An aspartate projects from a helix of the target, a phosphocarrier protein from Bacillales, and meets two arginines of a designed antibody Fv, one from each chain. Nearby lie a hydrophobic patch and a pair of tyrosines on the target's strands.

Target sequence: MMELTSPCKIPQKIDLTKVLRFVETADQFNSYIVIETNDTTINAKSVLGMCMLASGFINGPALLRTYGADADLALEQLKKLFAEGFGVDSEADQGH

Starting design: VH: QITLKESGPTLVKPTQTLTLTCTFSGFSFSDVFFRISWIRQPPGKALEWLASIIASDFKHYNPSLKSRLTVTKDTSKNQVVLTMTNMDPVDTATYYCARVFDDTISYWGQGTLVTVSS VL: DIQMTQSPSSLSTSVGDRVTITCRASQDVFGMLAWYQQKPGKAPKLLIYDATNLQSGVASRFSGSGSGTDFTFTISSLQPEDVATYFCQQSFIRPWTFGQGTKLEIK

Predicted starting complex, target first:
């Protein structure tokens, strides 16, 4: 079983649409995927868990961890989502 | 209130293709992220997860059965369809559709018994 | 695939007794374990999710505990309506797998 980690920065302004996009992307992989902070571990495939992350109670460094046969692909794709702040903001001019 | 109901043939001959329809109500694919999953239970045996589908049409299949399974959806009718090819007597089971949210199967259909025999 | 092994396979006991059923996973499932009740001719009903969390609308006599590979389901005081088969399920890695079940009967 492959296990990989990457540091990540929790984006600002995470609304429900961004949570659902992240969870849907994570769900595409068979691997177990978590976001680890100083005091909690959040299942990346859990809408409720990711909503807790989005609530802003969690600050500081975080670690993205993947376990499974497709763990490397999962890590790569989710790192992209972290880098883009879980997707486009909800502003009206998103057509760019 | 949330309900799911399986429909389709109850008797299938060996080698035939089984097609089952799950019709659900009380929610839609647009409400919140969830999966519709197919799960079967042979008489007296453990449940076996078969397949799942979500609103964006992404699908998962049990690897042991992947070559025989197809799942599709019709979002306008709140329906999910399971197709299973090359049926064999060992595939005799009660087939359930279910709603999964946060990796938890909270709502199950009543199930339909499918018997595979000549 | 993760093997889920339940014990005992069947259990017969008296109303009011404490019932304990165990589930062992072939590897760590990180607490991603559910318990279901299935009455004859009926669909399964979720009782416990994430090893310890009681599902909404489920009686408080049901509980779950454990971590890693070893999990326990408990009925604190058996009631007549609890006659059923109980089984565990891991949701850690696909394919999701289920225990064979424990048939619970009243003497």
């Amino acid at each position: 079983m492959m296990e990989l980690t990457s540091p990540c920065k929790i984006p600002q302004k995470i609304d429900l649409t961004k949570v659902l996009r992240f969870v849907e992307t994570a769900d595409q992989f068979n691997s177990y995927i978590v976001i680890e902070t100083n005091d909690t571990t959040i299942n990346a495939k859990s809408v409720l868990g990711m909503c807790m992350l989005a609530s802003g109670f969690i600050n500081g460094p975080a670690l993205l961890r993947t376990y499974g046969a497709d763990a490397d692909l999962a890590l790569e794709q989710l790192k992209k989502l972290f880098a883009e702040g879980f997707g486009v903001d909800s502003e009206a001019d998103q057509g760019h | 209130q949330i309900t799911l109901k399986e429909s389709g043939p109850t008797l299938v001959k060996p080698t035939q293709t089984l097609t089952l329809t799950c019709t659900f109500s009380g929610f839609s694919f647009s409400d919140v992220f969830f999966r519709i999953s197919w799960i079967r239970q042979p008489p007296g045996k453990a449940l076996e997860w078969l397949a799942s589908i979500i609103a964006s049409d992404f699908k998962h299949y049990n690897p042991s059965l992947k070559s025989r399974l197809t799942v599709t959806k019709d979002t306008s009718k709140n329906q999910v369809v399971l197709t299973m090819t090359n049926m064999d007597p060992v595939d005799t089971a009660t087939y359930y559709c279910a709603r999964v949210f946060d990796d938890t199967i909270s709502y199950w259909g009543q199930g339909t018994l499918v018997t595979v025999s000549s | 695939d993760i093997q889920m092994t339940q014990s005992p396979s069947s259990l017969s006991t008296s109303v009011g007794d404490r019932v304990t059923i165990t589930c062992r996973a072939s590897q760590d499932v990180f607490g991603m374990l559910a318990w279901y009740q299935q009455k004859p001719g009926k669909a399964p009903k979720l009782l416990i999710y994430d090893a310890t969390n009681l599902q909404s609308g489920v009686a408080s006599r049901f509980s779950g505990s454990g971590s890693g590979t070893d999990f326990t389901f408990t009925i604190s005081s058996l009631q007549p309506e609890d006659v059923a088969t109980y089984f565990c399920q891991q949701s850690f890695i696909r394919p999701w797998t289920f225990g064979q079940g424990t048939k619970l009967e009243i003497k």

Binder residues carry the prefix VH or VL, and residues without one belong to the target. Numbering runs sequentially along each chain. Every structure and outcome here is a computed prediction, untested by experiment. Each variant is compared with the baseline, the best design up to that point.

## Variant 1: VH F58->R

In CDR-H2, VH F58 rests against Q28 of the target helix. With arginine in its place, the design is predicted to bind more weakly. No reliable binding mode emerges, but a flexible, charged side chain may be a poor substitute for the ring's packing surface.

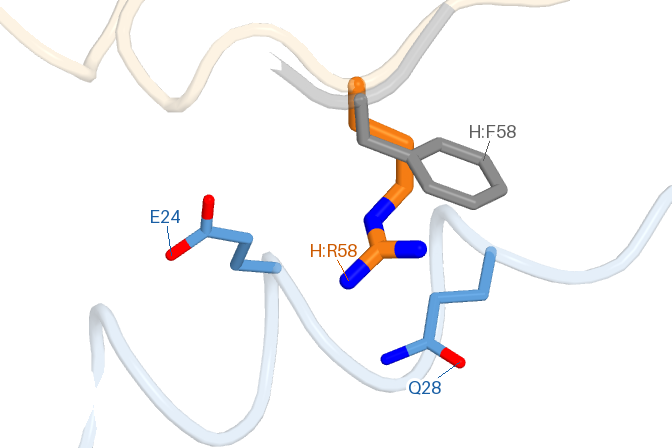
VH F58->R, with the old side chain in gray, the new one in orange and target residues E24 and Q28 in blue. In every panel, a dashed line is a polar contact in that particular model; some don't hold up in repeat predictions, and the text doesn't count them.

## Variant 2: VH I54->V + VH F101->L

VH I54 touches E24, while VH F101 covers the hydrophobic pair V47 and L48. Predicted affinity falls when both are made smaller. The complex is too uncertain to interpret, and lost packing at either site could be responsible.

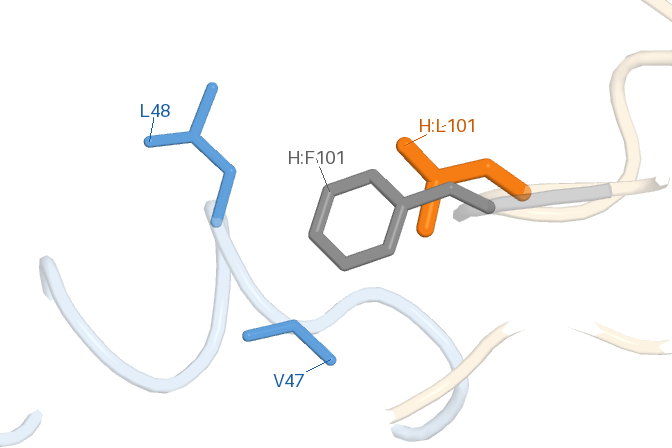
VH F101->L beside target V47 and L48.

## Variant 3: VH R35->N

VH R35, in CDR-H1, lies against D27 and forms a salt bridge with it. Asparagine here is computed to be unfavorable. Its contacts are unresolved, though a short, neutral amide presumably cannot replace the charge pairing.

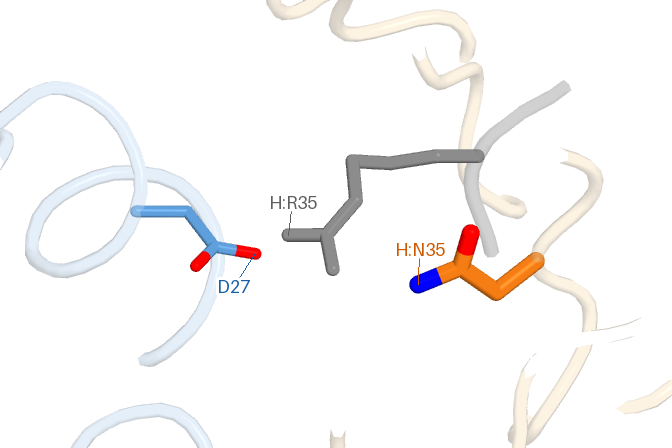
VH R35->N beside target D27.

## Variant 4: VL I93->V

This mutation removes one carbon from a CDR-L3 residue that touches M1. Predicted binding is essentially unchanged, and the starting design remains the baseline. Valine contacts S31 instead, and VL F30 loses its contact with Y32, suggesting that this region tolerates some rearrangement.

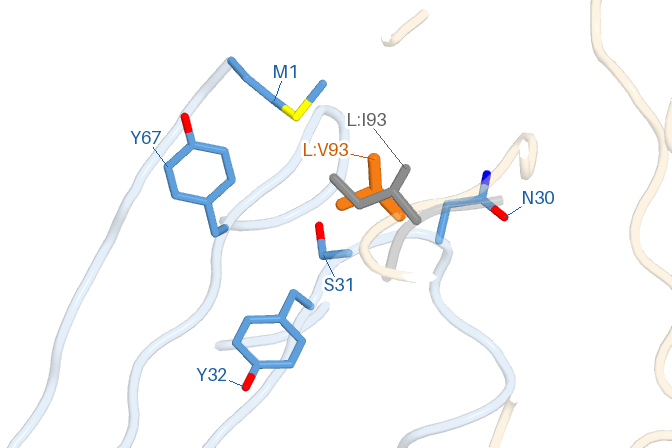
VL I93->V with target M1, S31, Y32 and Y67.

## Variant 5: VH D102->L + VL R94->Y

VH D102 hydrogen-bonds to S46 and the backbone of V47 and L48. VL R94 pairs with the charge of D27 and bonds to the backbone of D27 and F29. The double mutant is inferior by the score and has no dependable docking geometry. Both polar networks are probably disrupted, but their costs cannot be separated.

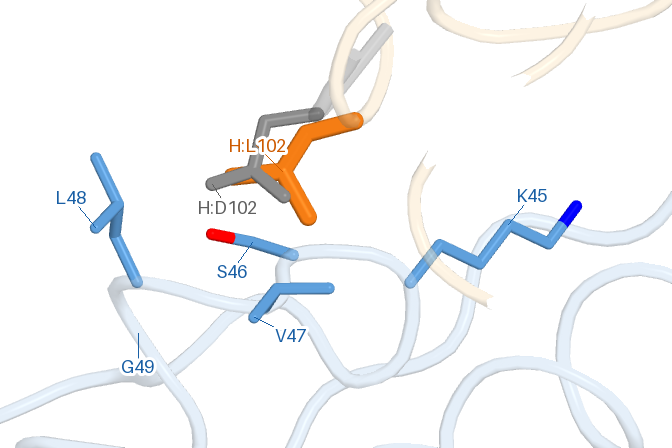
VH D102->L, overlaid on the baseline pose, near target S46, V47 and L48.

## Variant 6: VH D102->G + VL F92->N

Glycine removes the carboxylate that bonds to S46, V47 and L48, while asparagine replaces a CDR-L3 ring lying against Y32. Predicted binding is weaker. The Fv cannot be placed with confidence, and neither mutation can be singled out.

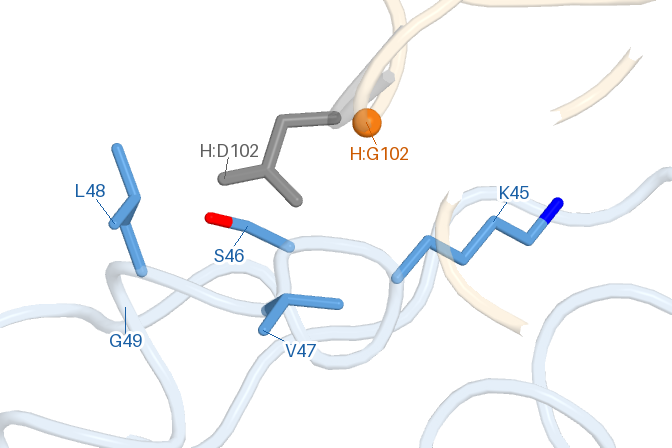
VH D102->G, overlaid on the baseline pose, beside target K45 through G49.

## Variant 7: VL F92->W

The ring that VL F92 sets against Y32 is enlarged to an indole. Predicted affinity falls. Crowding is a plausible cause, although there is no trustworthy structure to confirm it.

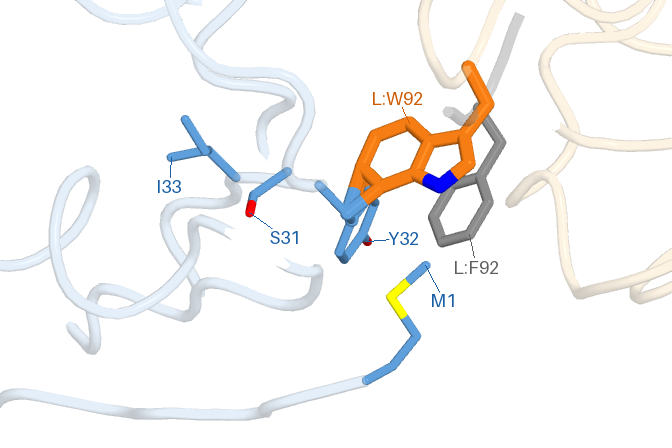
VL F92->W with target M1, S31, Y32 and I33.

## Variant 8: VL F30->W

VL F30, in CDR-L1, contacts both Y32 and Y67. The tryptophan variant is predicted to bind more weakly. Its position on the target is uncertain, but the wider ring may fit the two tyrosines poorly.

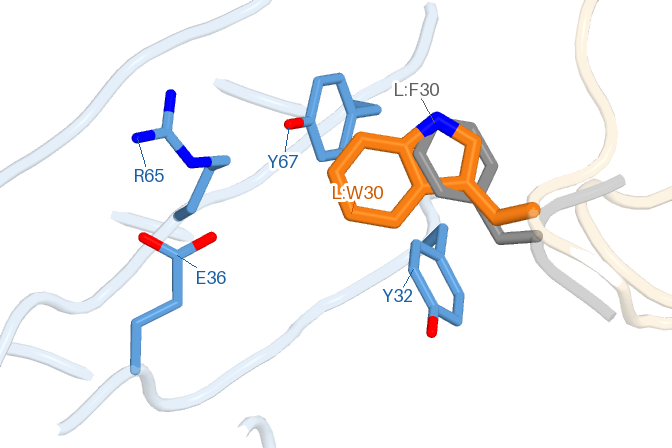
VL F30->W with target Y32, E36, R65 and Y67.

## Variant 9: VH F58->L

Leucine replaces the ring against Q28 with a branched aliphatic group. The change is computed to be unfavorable, so the starting design still stands. No well-defined interface is available to explain the loss.

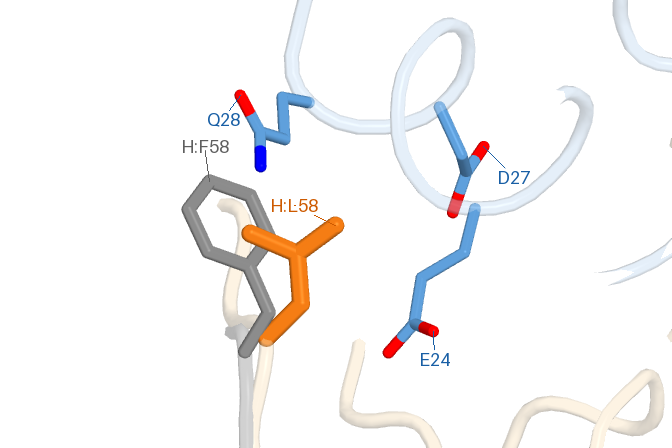
VH F58->L near target E24, D27 and Q28.

## Variant 10: VL F92->A

Alanine cuts the side chain facing Y32 back to a methyl group. Predicted affinity rises sharply, and this variant becomes the baseline.

VL A92 only grazes N30, S31 and Y32, but VL R94 gains a hydrogen bond between its own backbone and that of N30. Some contacts disappear: VH F33 with D27, VH F101 with V47, and the bond from VH D102 to the L48 backbone. Removing bulk probably lets CDR-L3 settle against the target loop, which would also fit the tryptophan result. Asparagine, tried only alongside VH D102->G, does not test this idea.

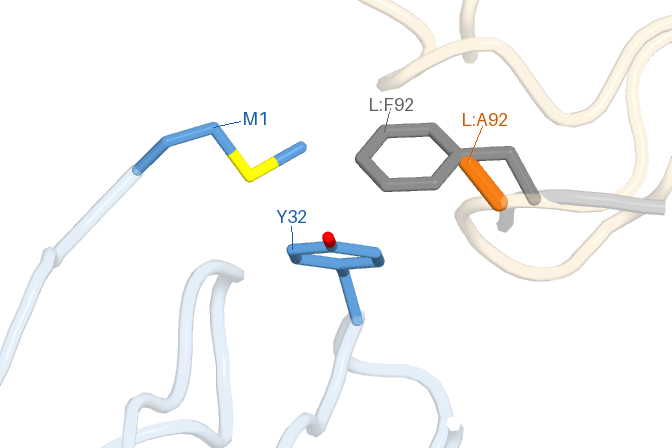
VL F92->A beside target M1 and Y32.

## Variant 11: VH D102->G

In the new baseline, VH D102 of CDR-H3 still bonds to S46 and the V47 backbone. With glycine as the sole change, predicted binding is much weaker. The position makes no lasting contact, VL I93 leaves M1, and VL R94 loses a hydrogen bond to N30. The carboxylate likely caps the helix beginning at V47, a job neither glycine nor leucine can do.

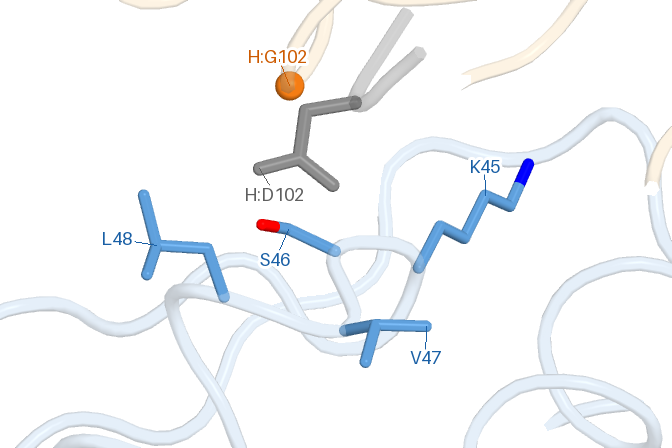
VH D102->G with target K45, S46, V47 and L48.

## Variant 12: VH F58->L + VL M32->E

VH F58 lies against Q28, and VL M32 against Y32. The double mutant is predicted to bind more tightly, and both mutations are carried forward.

Leucine touches D27 as well as Q28. Glutamate hydrogen-bonds to N43, while VH D103 gives up its own bond to that residue. Since leucine alone is unfavorable in the starting design, the glutamate may supply the gain. However, the background now includes VL A92, so the credit cannot be assigned.

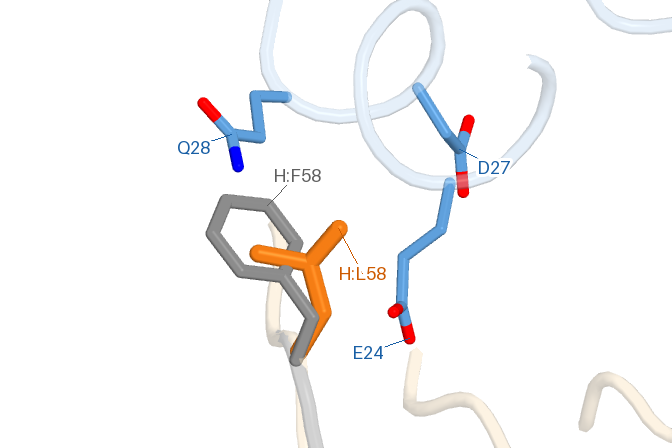
VH F58->L alongside target E24, D27 and Q28.

## Variant 13: VH F101->G + VL R94->S

VH F101 covers L48, and VL R94 engages D27, F29 and N30. This pair of mutations is far inferior by the score. Glycine has no stable contact, and serine keeps only the packing and backbone bond with N30. VH H60 also shifts its hydrogen bond from the D27 backbone to N30. Lost hydrophobic cover and lost polar bonds may both contribute.

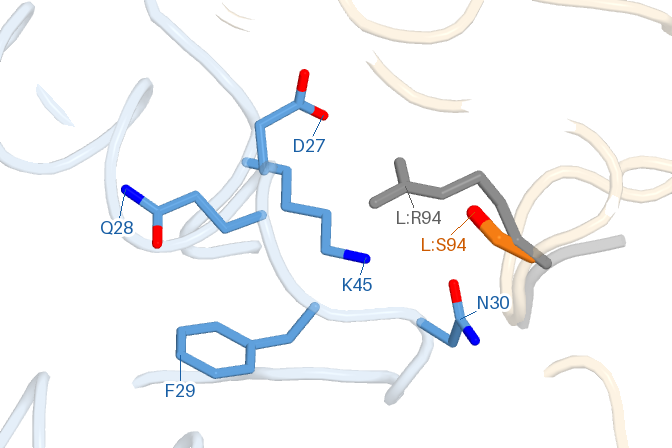
VL R94->S with target D27, F29, N30 and K45.

## Variant 14: VL F30->L

Leucine replaces the ring spanning Y32 and Y67. Predicted affinity falls steeply. The new side chain reaches only Y32, and a fresh hydrogen bond from VL Q27 to Y67 apparently fails to compensate. Together with the tryptophan variant, this suggests a site matched to the size and flatness of a phenyl ring.

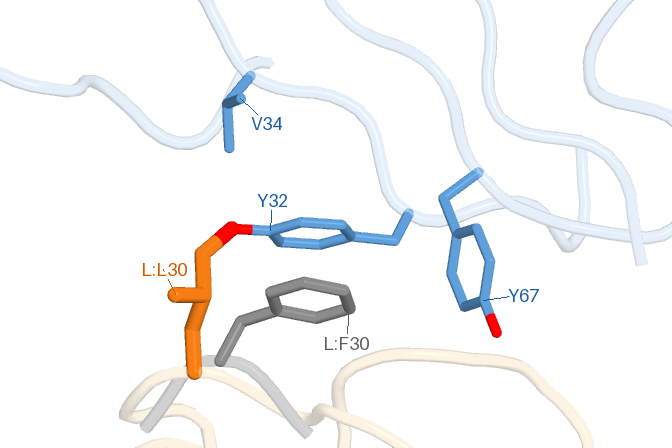
VL F30->L with target Y32, V34 and Y67.

## Variant 15: VL R94->F

The arginine bonded to D27, F29 and N30 is now replaced on its own. The variant is predicted to bind far more weakly. Phenylalanine preserves the packing and backbone bond with N30, but the salt bridge and the other hydrogen bonds vanish. The guanidinium group, also missing from tyrosine and serine, seems well worth any repulsion from nearby K45.

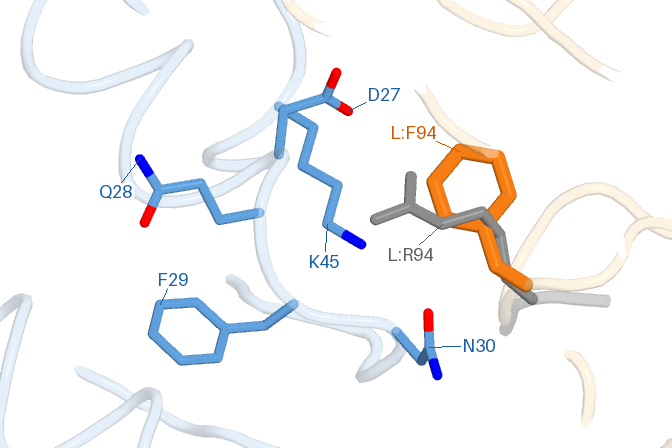
VL R94->F with target D27, F29, N30 and K45.

## Variant 16: VH I54->R + VH S56->K

Both CDR-H2 residues contact E24, isoleucine by packing and serine by a hydrogen bond. Predicted affinity holds about level, and the baseline is retained. Arginine forms a salt bridge with D27 and lysine another with E24, while VH L58 trades Q28 for E24. The cost of desolvating and ordering two long side chains may cancel the added attraction.

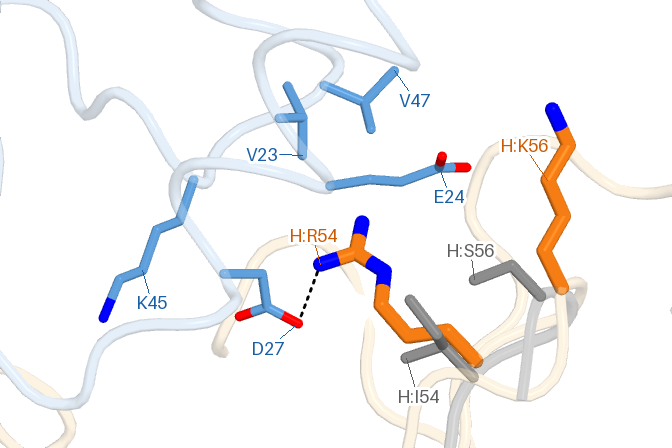
VH I54->R + VH S56->K near target V23, E24 and D27.

## Variant 17: VH D103->Q

VH D103, in CDR-H3, makes only glancing contact with N43 and K45. With glutamine, predicted binding is stronger, and the mutation is kept. The new residue lies against K45 and hydrogen-bonds to its backbone, while VH D102 gains contact with L48. Glutamine's longer reach and ability to donate a hydrogen bond probably suit this loop.

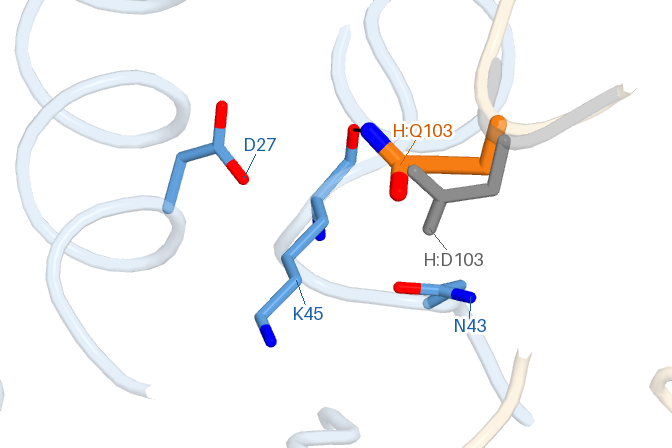
VH D103->Q with target D27, N43 and K45.

## The resulting interface

The best design overall carries VH F58->L + VH D103->Q + VL M32->E + VL F92->A, and it is predicted to bind far more tightly than the start.

Final design: VH: QITLKESGPTLVKPTQTLTLTCTFSGFSFSDVFFRISWIRQPPGKALEWLASIIASDLKHYNPSLKSRLTVTKDTSKNQVVLTMTNMDPVDTATYYCARVFDQTISYWGQGTLVTVSS VL: DIQMTQSPSSLSTSVGDRVTITCRASQDVFGELAWYQQKPGKAPKLLIYDATNLQSGVASRFSGSGSGTDFTFTISSLQPEDVATYFCQQSAIRPWTFGQGTKLEIK

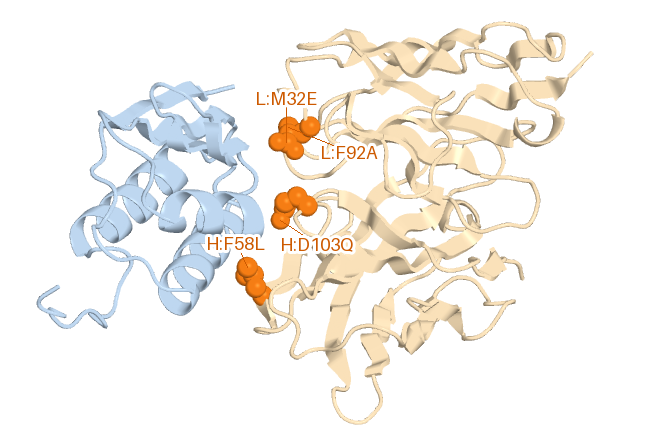
The final complex, with the target in pale blue, the binder in pale orange and side chains that differ from the start as orange spheres.

The predictions favor three main anchors: arginine at VL 94 for D27 and the adjoining loop, aspartate at VH 102 for S46 and the V47 backbone, and phenylalanine at VL 30 across Y32 and Y67. They also favor arginine at VH 35 as a second partner for D27, a small side chain at VL 92, and glutamine at VH 103 for the K45 backbone. Phenylalanine at VH 101 over L48, and leucine at VH 58 paired with glutamate at VL 32, have support only from combined mutations.

The same predictions argue against large rings at VL 92, resizing the ring at VL 30, and replacing the charged anchors with neutral residues. Extra salt bridges from CDR-H2 to the acidic helix bring no evident gain in predicted affinity.